Target, a TetR/AcrR family transcriptional regulator from Nocardiaceae: MSSKEKWLSSGLDLLGRAGPGGLTIERLVDAAGLSTGSFYYHFSGVPGFKVALLEYFEELHTTRYIAEVEASSGSGRERLEQLMNVVLTSEEGWDVEVAVRAWALDDEQARAAKERVDRVRVDYLRELWLELSGDAVAADRMAKVLYLLLLGAGHILPPVPPAELAVLYRTVIDAADPR

Starting design, a 64-residue minibinder: MRRRRRQTPAERAADQREYDELMDELTRLVDEGRATGTLNDPEFERRGQAIIHRMTEVFRRMLS

A model of the two together, with the target as the first chain:
């Protein structure tokens, strides 16, 4: 892991625990265990760090998951199940996802990042369901159902445990596409 | 880094059966947790995560 990536990884953890207001140089230094000089080598202060952090979030929580699933040779249904397993094993948990959505309420760049992520995720789910069903109307509906289930699972309190969410996904998918 | 050997159809089918068995195990765990009111207990979370990690490893073999 590069120093830049170590800063960004520590920043995501801090964002999830403390929200965007907690992203101070002092806290980032403590979290990353690197020097202030290292921080400024990579970033144009905290504002530049926040931009890079949002891009890192998009890469980790969307682009990499899709790339992993697309590298497989599975059917649309198998890839959908693979995507769900990849998401459910995310080590960041719900805190980062919730924090970025809260951040988007008051920050233009966070809102743009959230909008891009939501669009890409829904579009990929639609693509997978279309491949499995051959029905564009069903694919549009199921993409939204599946994505809203993910979003809701992180916002209900206490959050839906990953094990329960996995069973909910299987329940919904089996109801719409019996095996 | 070396590429993993491609799975045969029989190996893929065996992995699919292993995945299905793990999913059934996860379903039973969740059903028990709901019936006993323990869905939010740390032990439930630990056991659920262990099963999910095993399921993910099976899928990673199938990706090869």
């Amino acid at each position: 892991m590069s120093s830049k990536e170590k800063w960004l990884s520590s920043g995501l953890d801090l964002l999830g625990r403390a929200g965007p207001g907690g992203l101070t140089i002092e806290r980032l230094v403590d979290a990353a265990g690197l020097s202030t000089g290292s921080f400024y080598y990579h970033f144009s202060g905290v504002p530049g760090f926040k931009v890079a952090l949002l891009e890192y979030f998009e890469e980790l929580h969307t682009t990499r998951y899709i790339a992993e699933v697309e590298a497989s040779s599975g059917s649309g249904r198998e890839r959908l199940e693979q995507l769900m397993n990849v998401v459910l094993t995310s080590e960041e948990g719900w805190d980062v996802e919730v924090a970025v959505r809260a951040w988007a309420l008051d920050d233009e760049q966070a809102r743009a990042a959230k909008e891009r992520v939501d669009r890409v995720r829904v579009d990929y789910l639609r693509e997978l369901w279309l491949e499995l069903s051959g029905d564009a109307v069903a694919a549009d509906r199921m993409a939204k159902v599946l994505y809203l289930l993910l979003l809701g699972a992180g916002h209900i309190l206490p959050p839906v445990p990953p094990a329960e969410l996995a069973v909910l996904y299987r329940t919904v998918i089996d109801a719409a596409d019996p095996r | 880094m070396r590429r993993r050997r491609r799975q045969t159809p029989a190996e893929r089918a065996a992995d699919q059966r292993e995945y299905d068995e793990l999913m059934d195990e996860l379903t039973r765990l969740v059903d028990e947790g709901r019936a006993t009111g323990t869905l939010n207990d740390p032990e439930f979370e630990r056991r659920g995560q262990a099963i999910i990690h095993r399921m993910t490893e099976v899928f990673r073999r199938m990706l090869s």

The site on the target combined two stretches of chain. One, from E68 to E91, was largely polar, with nonpolar side chains at V86 and L88. The other, from P158 to R170, offered prolines and small nonpolar side chains alongside the charged E164 and R170. The binder met them with two helices and the loop between. Nothing here rests on measurement, since every structure and every effect on binding was predicted.

## Round 1: Q49R and S64A

The binder's Q49, in helix 2, only grazed target L88 and P162, and its terminal S64 had no lasting contact. Judged against the starting design, the variant with Q49R and S64A had a firmer predicted hold, and both edits were kept.

R49 brushed target T89, S90 and E91, and A64 brushed S73. Arginine's reach and positive charge may have suited the area around E91, but these faint contacts could not show which edit mattered.

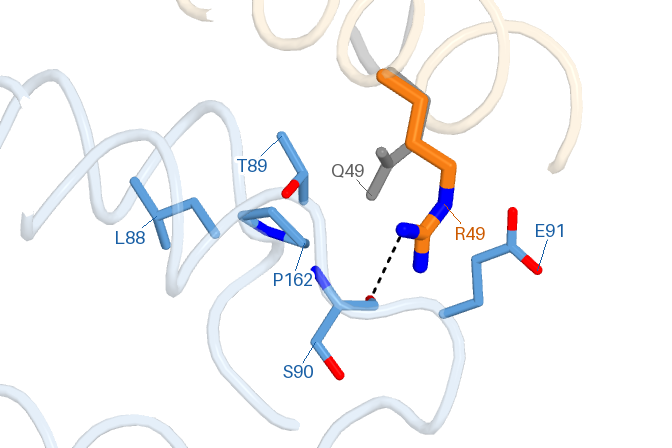
Q49R beside target L88, T89, S90, E91 and P162, with the old side chain gray, the new one orange and the target's residues blue. Here and below, any dashes link polar atoms that lie close in one sampled model; the text counts only contacts that most of the models share.

## Round 2: E45W

The binder's E45, in helix 2, lay in light contact with target P161 and P162. E45W sharply decreased predicted affinity and was dropped.

The variant had no reliable pose. Aromatic rings often stack well on proline, so the trouble may have been the particular size and shape of tryptophan's fused rings.

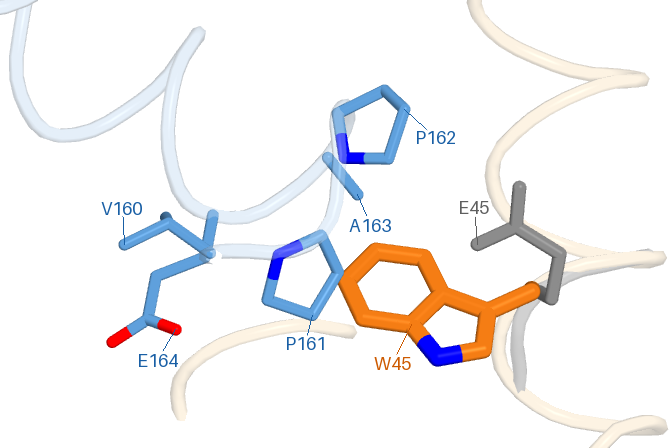
E45W, laid onto the earlier design's pose, near target P161, P162 and A163.

## Round 3: Y19W, E45D and M55L

In helix 1, the binder's Y19 hydrogen-bonded to target N85. In helix 2, E45 skimmed P161 and P162, and M55 skimmed N85. With the best design so far as the baseline, Y19W, E45D and M55L together greatly lowered predicted affinity and were discarded.

The binder could not be placed with confidence. Losing the tyrosine hydroxyl was a plausible cause, though either companion edit could have contributed.

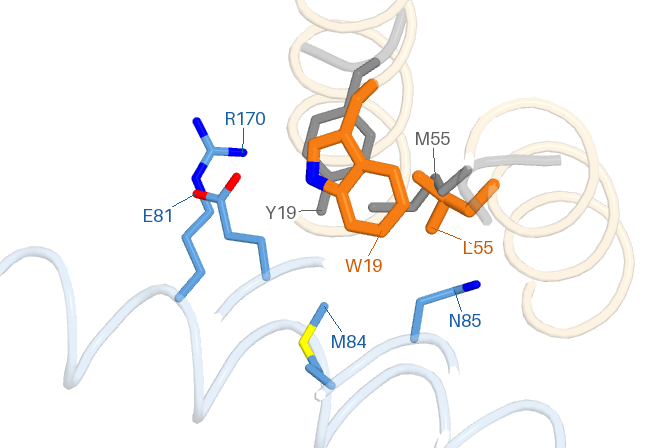
Y19W and M55L near target E81, M84, N85 and R170.

## Round 4: M62H

The binder's M62, late in helix 2, made only glancing contact with target S73. M62H left predicted affinity about as it was and was not adopted.

H62 had no persistent contact. Elsewhere, Y19 gained packing on target E81, while F59 lost E78 and L63 lost its hydrogen bonds to S73. Position 62 itself seemed to contribute little.

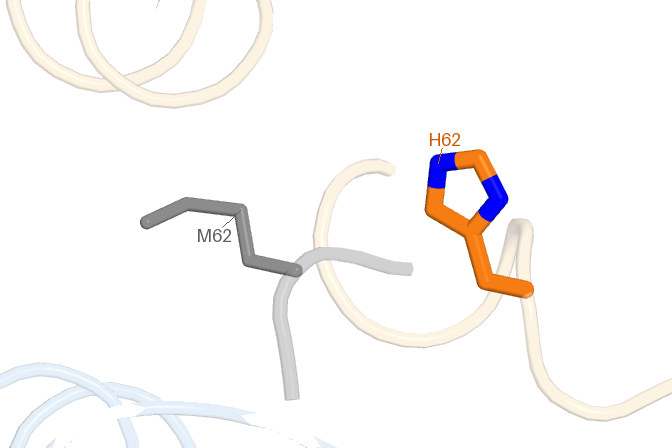
M62H, with the old binder laid onto the new pose and no target residue close enough to draw.

## Round 5: Y19Q

Y19Q replaced the binder tyrosine that hydrogen-bonded to target N85. Judged against the best design so far, the variant's predicted hold was far looser, and Y19 stayed.

No dependable pose emerged. Glutamine can form hydrogen bonds, but it is shorter and more flexible than tyrosine. This isolated edit suggested that the site needed a polar group held at the right distance by a rigid ring.

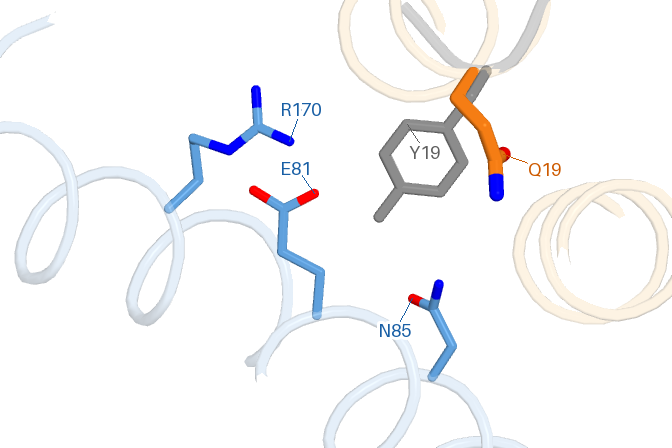
Y19Q, laid onto the earlier design's pose, near target E81, N85 and R170.

## Round 6: N40Q

The binder's N40, in the connecting loop, rested against target P158. N40Q increased predicted affinity and was carried forward.

Q40 kept that packing and added a hydrogen bond to the backbone of target P159. The extra methylene probably brought the amide within reach. Proline has no backbone NH to donate, but its carbonyl can accept a hydrogen bond.

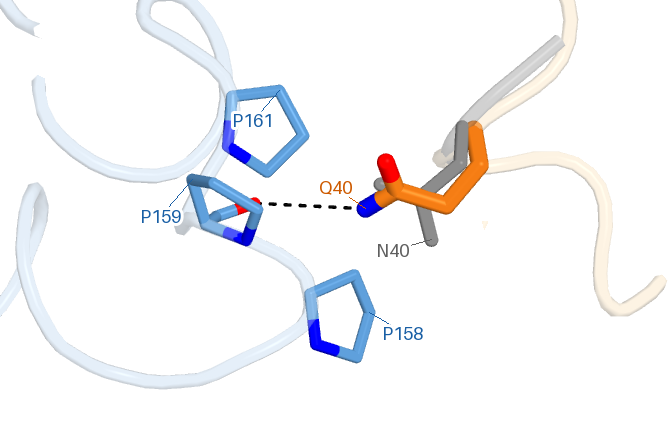
N40Q beside target P158, P159 and P161.

## Round 7: D20N and R60K

The binder's D20, in helix 1, had no stable contact at this stage, whereas R60, in helix 2, formed a salt bridge with target E68. Relative to the best design so far, D20N with R60K lowered predicted affinity, and neither was kept.

Neither new residue engaged the target steadily. L63 gained packing on target S72, but its backbone-to-backbone bond with S73 disappeared, as did Y19's bond to N85 and F59's contact with E78. Lysine kept the charge yet may have lacked the reach for E68, although D20N was not ruled out.

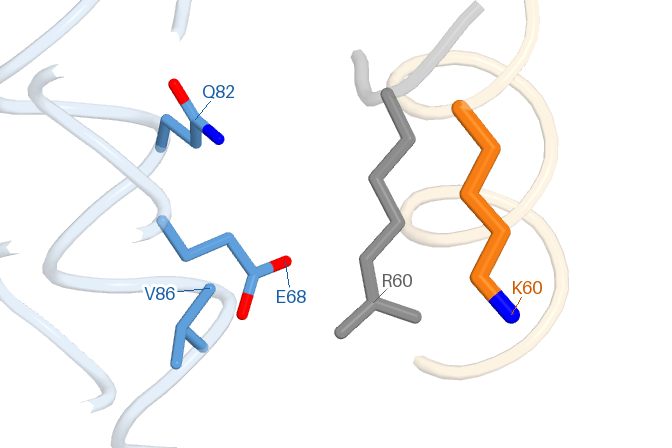
R60K near target E68, Q82 and V86.

## Round 8: L26F and R49H

The binder's L26, in helix 1, sat against target A163, and R49 lightly touched T89, S90 and E91. L26F with R49H severely weakened predicted affinity, and the pair was set aside.

The variant found no convincing pose. Phenylalanine may have crowded A163, or histidine may have lacked arginine's length and dependable charge.

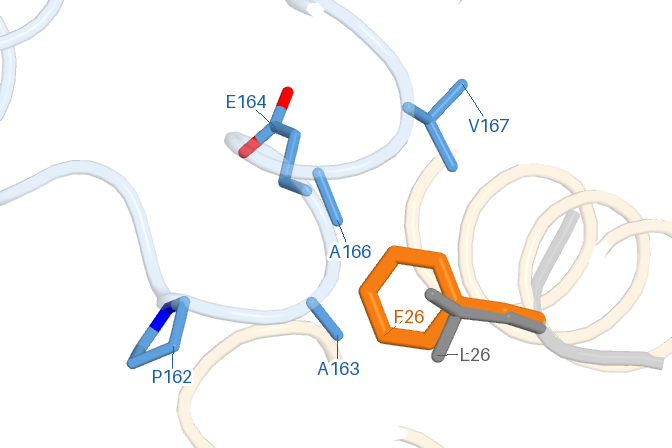
L26F, laid onto the earlier design's pose, near target P162, A163, A166 and V167.

## Round 9: V30I

The binder's V30, in helix 1, nestled against target A163, E164 and V167. Compared with the best design so far, the V30I variant's predicted hold was much looser, so valine remained.

Its placement on the target was uncertain. Isoleucine is only one carbon larger, which suggested a snug fit with no room to spare.

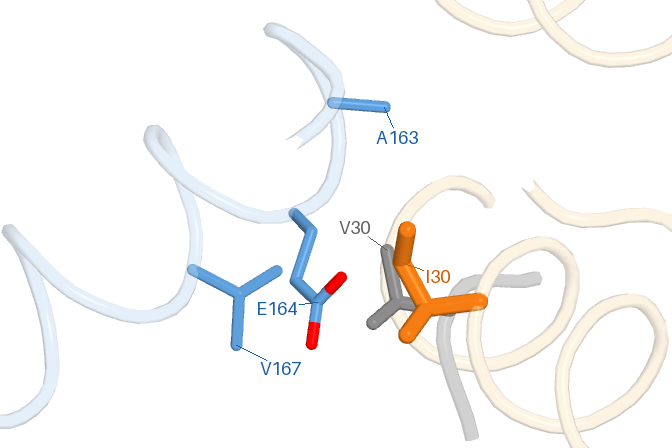
V30I against target A163, E164 and V167.

## Round 10: Q40I and I52Y

The binder's Q40 packed against target P158 and bonded to the P159 backbone, while I52, in helix 2, contacted L88, P162 and A163. Q40I with I52Y decreased predicted affinity by a wide margin and was abandoned.

Again there was no trustworthy pose. Isoleucine could not supply glutamine's hydrogen bond, and tyrosine brought bulk and a hydroxyl to a nonpolar patch. Either might have been responsible.

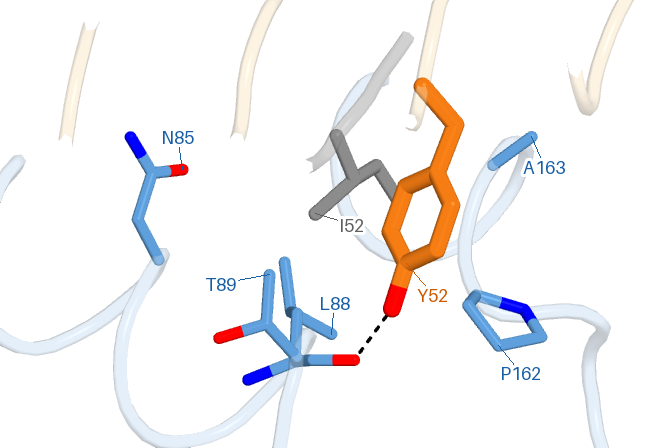
I52Y near target N85, L88, T89, P162 and A163.

## Round 11: L63I

At the end of helix 2, the binder's L63 packed against target G74, E78 and Q82 and hydrogen-bonded through its backbone to S73. Against the best design so far, L63I kept predicted affinity near baseline, and leucine was retained.

I63 preserved those contacts and added S72. Backbone bonds need no particular side chain, which probably helped the position tolerate an isomer.

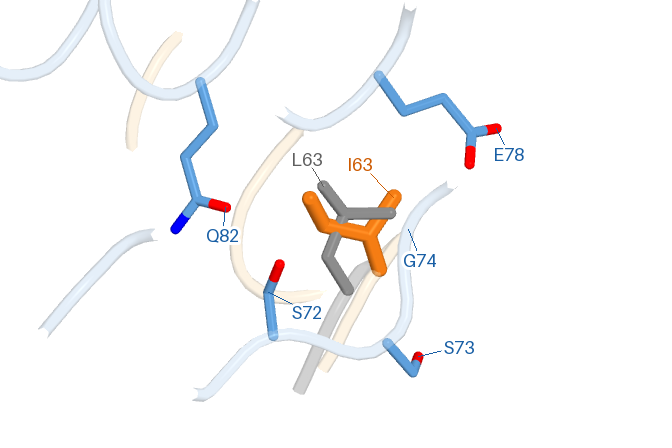
L63I among target S72, S73, G74, E78 and Q82.

## Round 12: G48A and R49K

In helix 2, the binder's G48 grazed target A163, and R49 grazed T89, S90 and E91. G48A with R49K greatly weakened predicted affinity, and both were dropped.

A48 still brushed A163, but K49 had no regular partner. Y19 lost its bond to target N85, F44 lost P161 and I52 lost L88. New salt bridges from D20 to target R179 and D24 to R170, and M23 packing on A166, did not compensate. The binder seemed to have shifted, perhaps pushed by the added methyl or released by the shorter lysine.

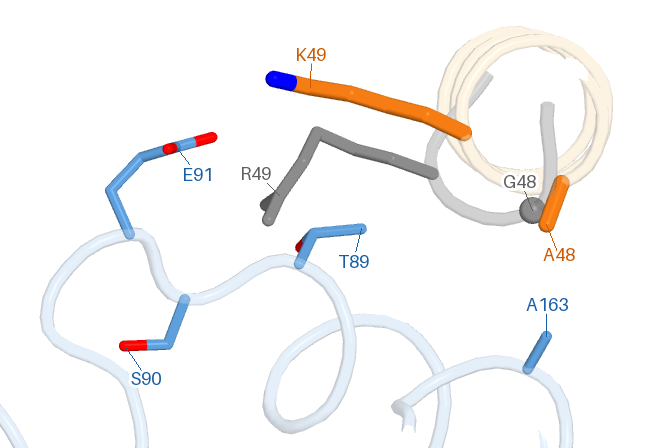
R49K and G48A near target T89, S90, E91 and A163.

## Round 13: T56V

The binder's T56, in helix 2, packed against target V86 and hydrogen-bonded to T89 and the N85 backbone. Judged against the best design so far, the T56V variant's predicted hold was firmer, and the edit was kept.

V56 packed against N85 and V86 without those bonds, and I52 lost contact with target A163. Valine resembles threonine with a methyl replacing the hydroxyl. Burying a hydroxyl costs its bonds to water, so nonpolar packing was probably the better bargain here.

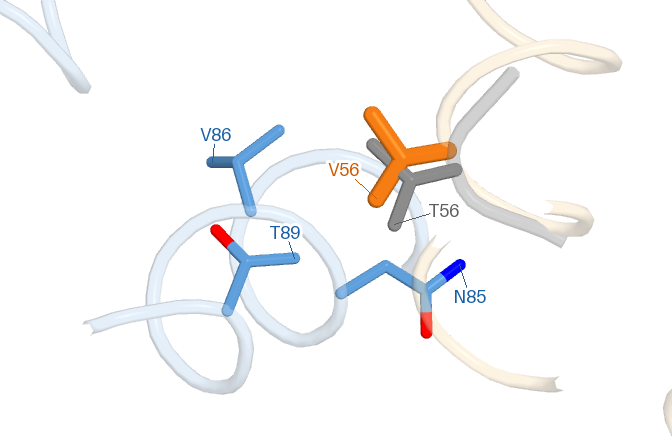
T56V beside target N85, V86 and T89.

## Round 14: Q40D and F59Y

The binder's Q40 engaged target P158 and the P159 backbone, and F59, in helix 2, lay across E78, E81 and Q82. Q40D with F59Y did not appreciably alter predicted affinity, and neither was adopted.

D40 lost the loop contacts, while Y59 packed against E78 and Q82 and hydrogen-bonded to E81. V56 gained a backbone bond to target Q82, and L63 stopped packing there. A gain at 59 may have offset a loss at 40, or both may have been minor.

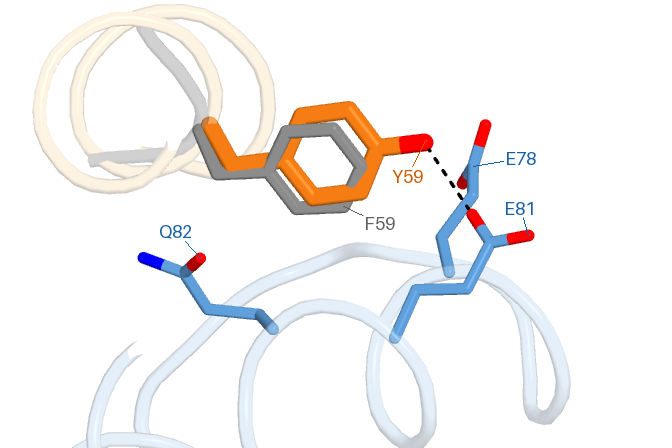
F59Y beside target E78, E81 and Q82.

## Round 15: Y19F, F59M and L63V

The binder's Y19 bonded to target N85, and F59 covered E78, E81 and Q82. L63 packed against S72, G74, E78 and Q82, with backbone bonds to S73. Starting from the best design so far, Y19F, F59M and L63V together lowered predicted affinity steeply and were discarded.

F19 merely brushed E81, N85 and R170. M59 lost E81 and V63 lost Q82, while L26 gained target V167. The missing hydroxyl at 19 was the leading suspect, given the earlier replacements there, but it was not tested alone.

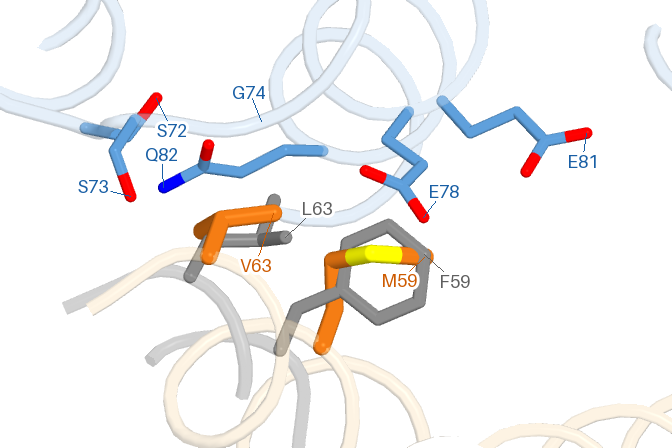
L63V and F59M near target S73, E78, E81 and Q82.

## Round 16: R5K and I52F

The binder's R5, in the N-terminal tail, had no lasting contact, and I52 rested on target L88 and P162. R5K with I52F weakened predicted affinity considerably, and the pair was not kept.

K5 stayed disengaged, while F52 touched L88, T89, P162, A163 and A166. A wider footprint did not mean a better fit. As with tyrosine, the ring was probably too bulky, though neither aromatic edit was isolated.

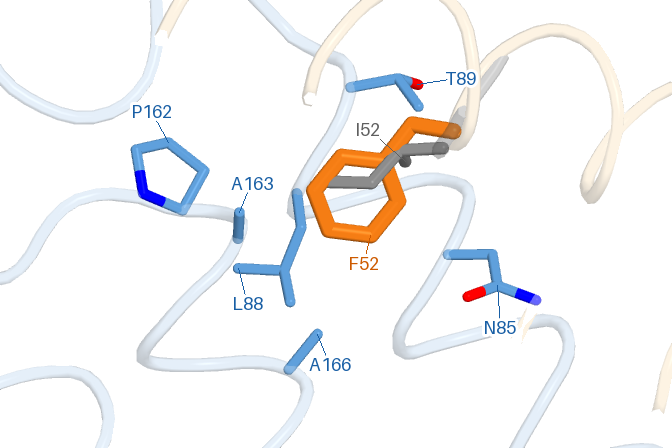
I52F among target L88, T89, P162, A163 and A166.

## Round 17: E45Y, I52L and F59M

The binder's E45 skimmed target P161 and P162, I52 contacted L88 and P162, and F59 contacted E78, E81 and Q82. Judged against the best design so far, the variant with E45Y, I52L and F59M had a firmer predicted hold, and all three were carried forward.

Y45 packed against both prolines, L52 kept only P162, and M59 kept only Q82. V56 gained a backbone bond to target Q82, and L63 reached R79. Tyrosine's smaller ring may have fitted where tryptophan had not, but the credit belonged to the set. The result also made F59M a less likely culprit in round 15.

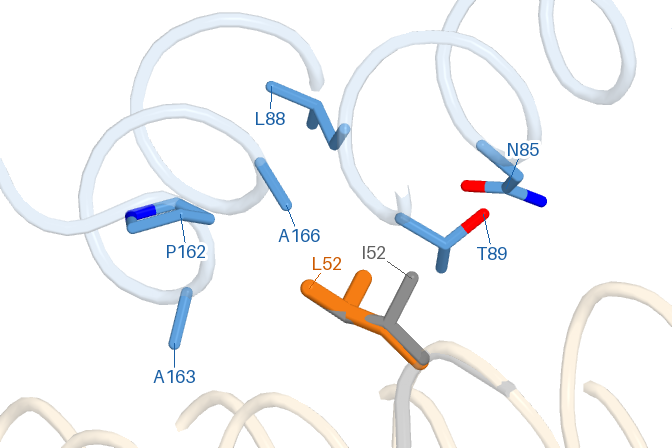
I52L near target L88, T89, P162 and A163.

## Round 18: R34A

The binder's R34, in helix 1, formed a salt bridge with target E164. R34A decreased predicted affinity, so arginine stayed.

A34 made no sustained contact. With only one edit involved, the lost charge pairing was the likely cause.

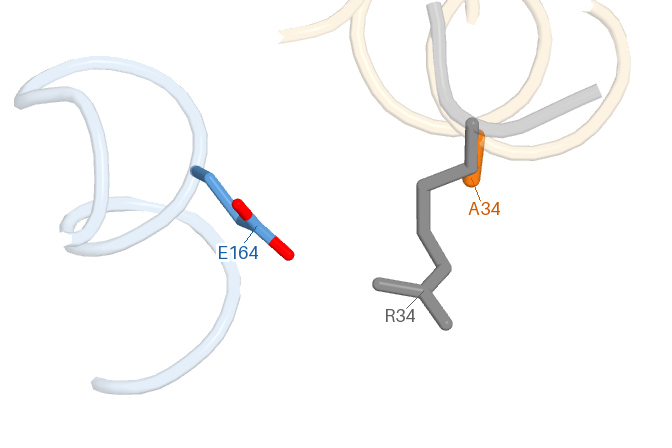
R34A opposite target E164.

## What the target wanted

The best design overall came from round 17 and carried N40Q, E45Y, Q49R, I52L, T56V, F59M and S64A. It was predicted to bind far better than the start, with a confidently modelled interface.

Final design: MRRRRRQTPAERAADQREYDELMDELTRLVDEGRATGTLQDPEFYRRGRAILHRMVEVMRRMLA

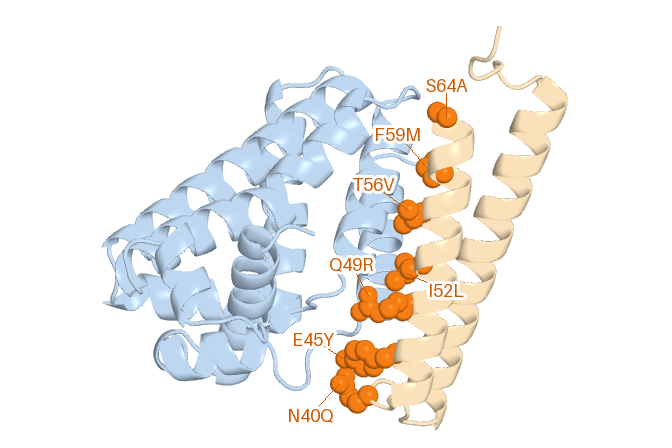
The whole final complex, with the target pale blue, the binder pale orange and side chains that differ from the start as orange spheres.

Along target P158 to R170, the predictions favored closely fitted packing. The binder's M23, L26 and V30 covered the surface around A163 and V167, while F44, Y45 and L52 met P161 to A163. Valine suited position 30, a medium aliphatic side chain suited 52, and glutamine at 40 reached the P159 backbone.

Along the other stretch, they favored tyrosine at binder position 19 to bond with target N85, and valine at 56 against N85 and V86. M59 lay on Q82 and H53 on T89, while 63 accepted leucine or isoleucine, with its backbone bonded to S73.

Arginines supplied the charged contacts, pairing binder R12 with target E78, R34 with E164 and R60 with E68, while R49 bonded to the backbone of T89 and S90. Of these, only R34 was tested alone.

The predictions argued most directly against glutamine at 19, isoleucine at 30, alanine at 34 and tryptophan at 45. Combined edits also cast doubt on other replacements for Y19, aromatic rings at 26 or 52, alanine at 48, and shorter substitutes for arginine at 49 or 60.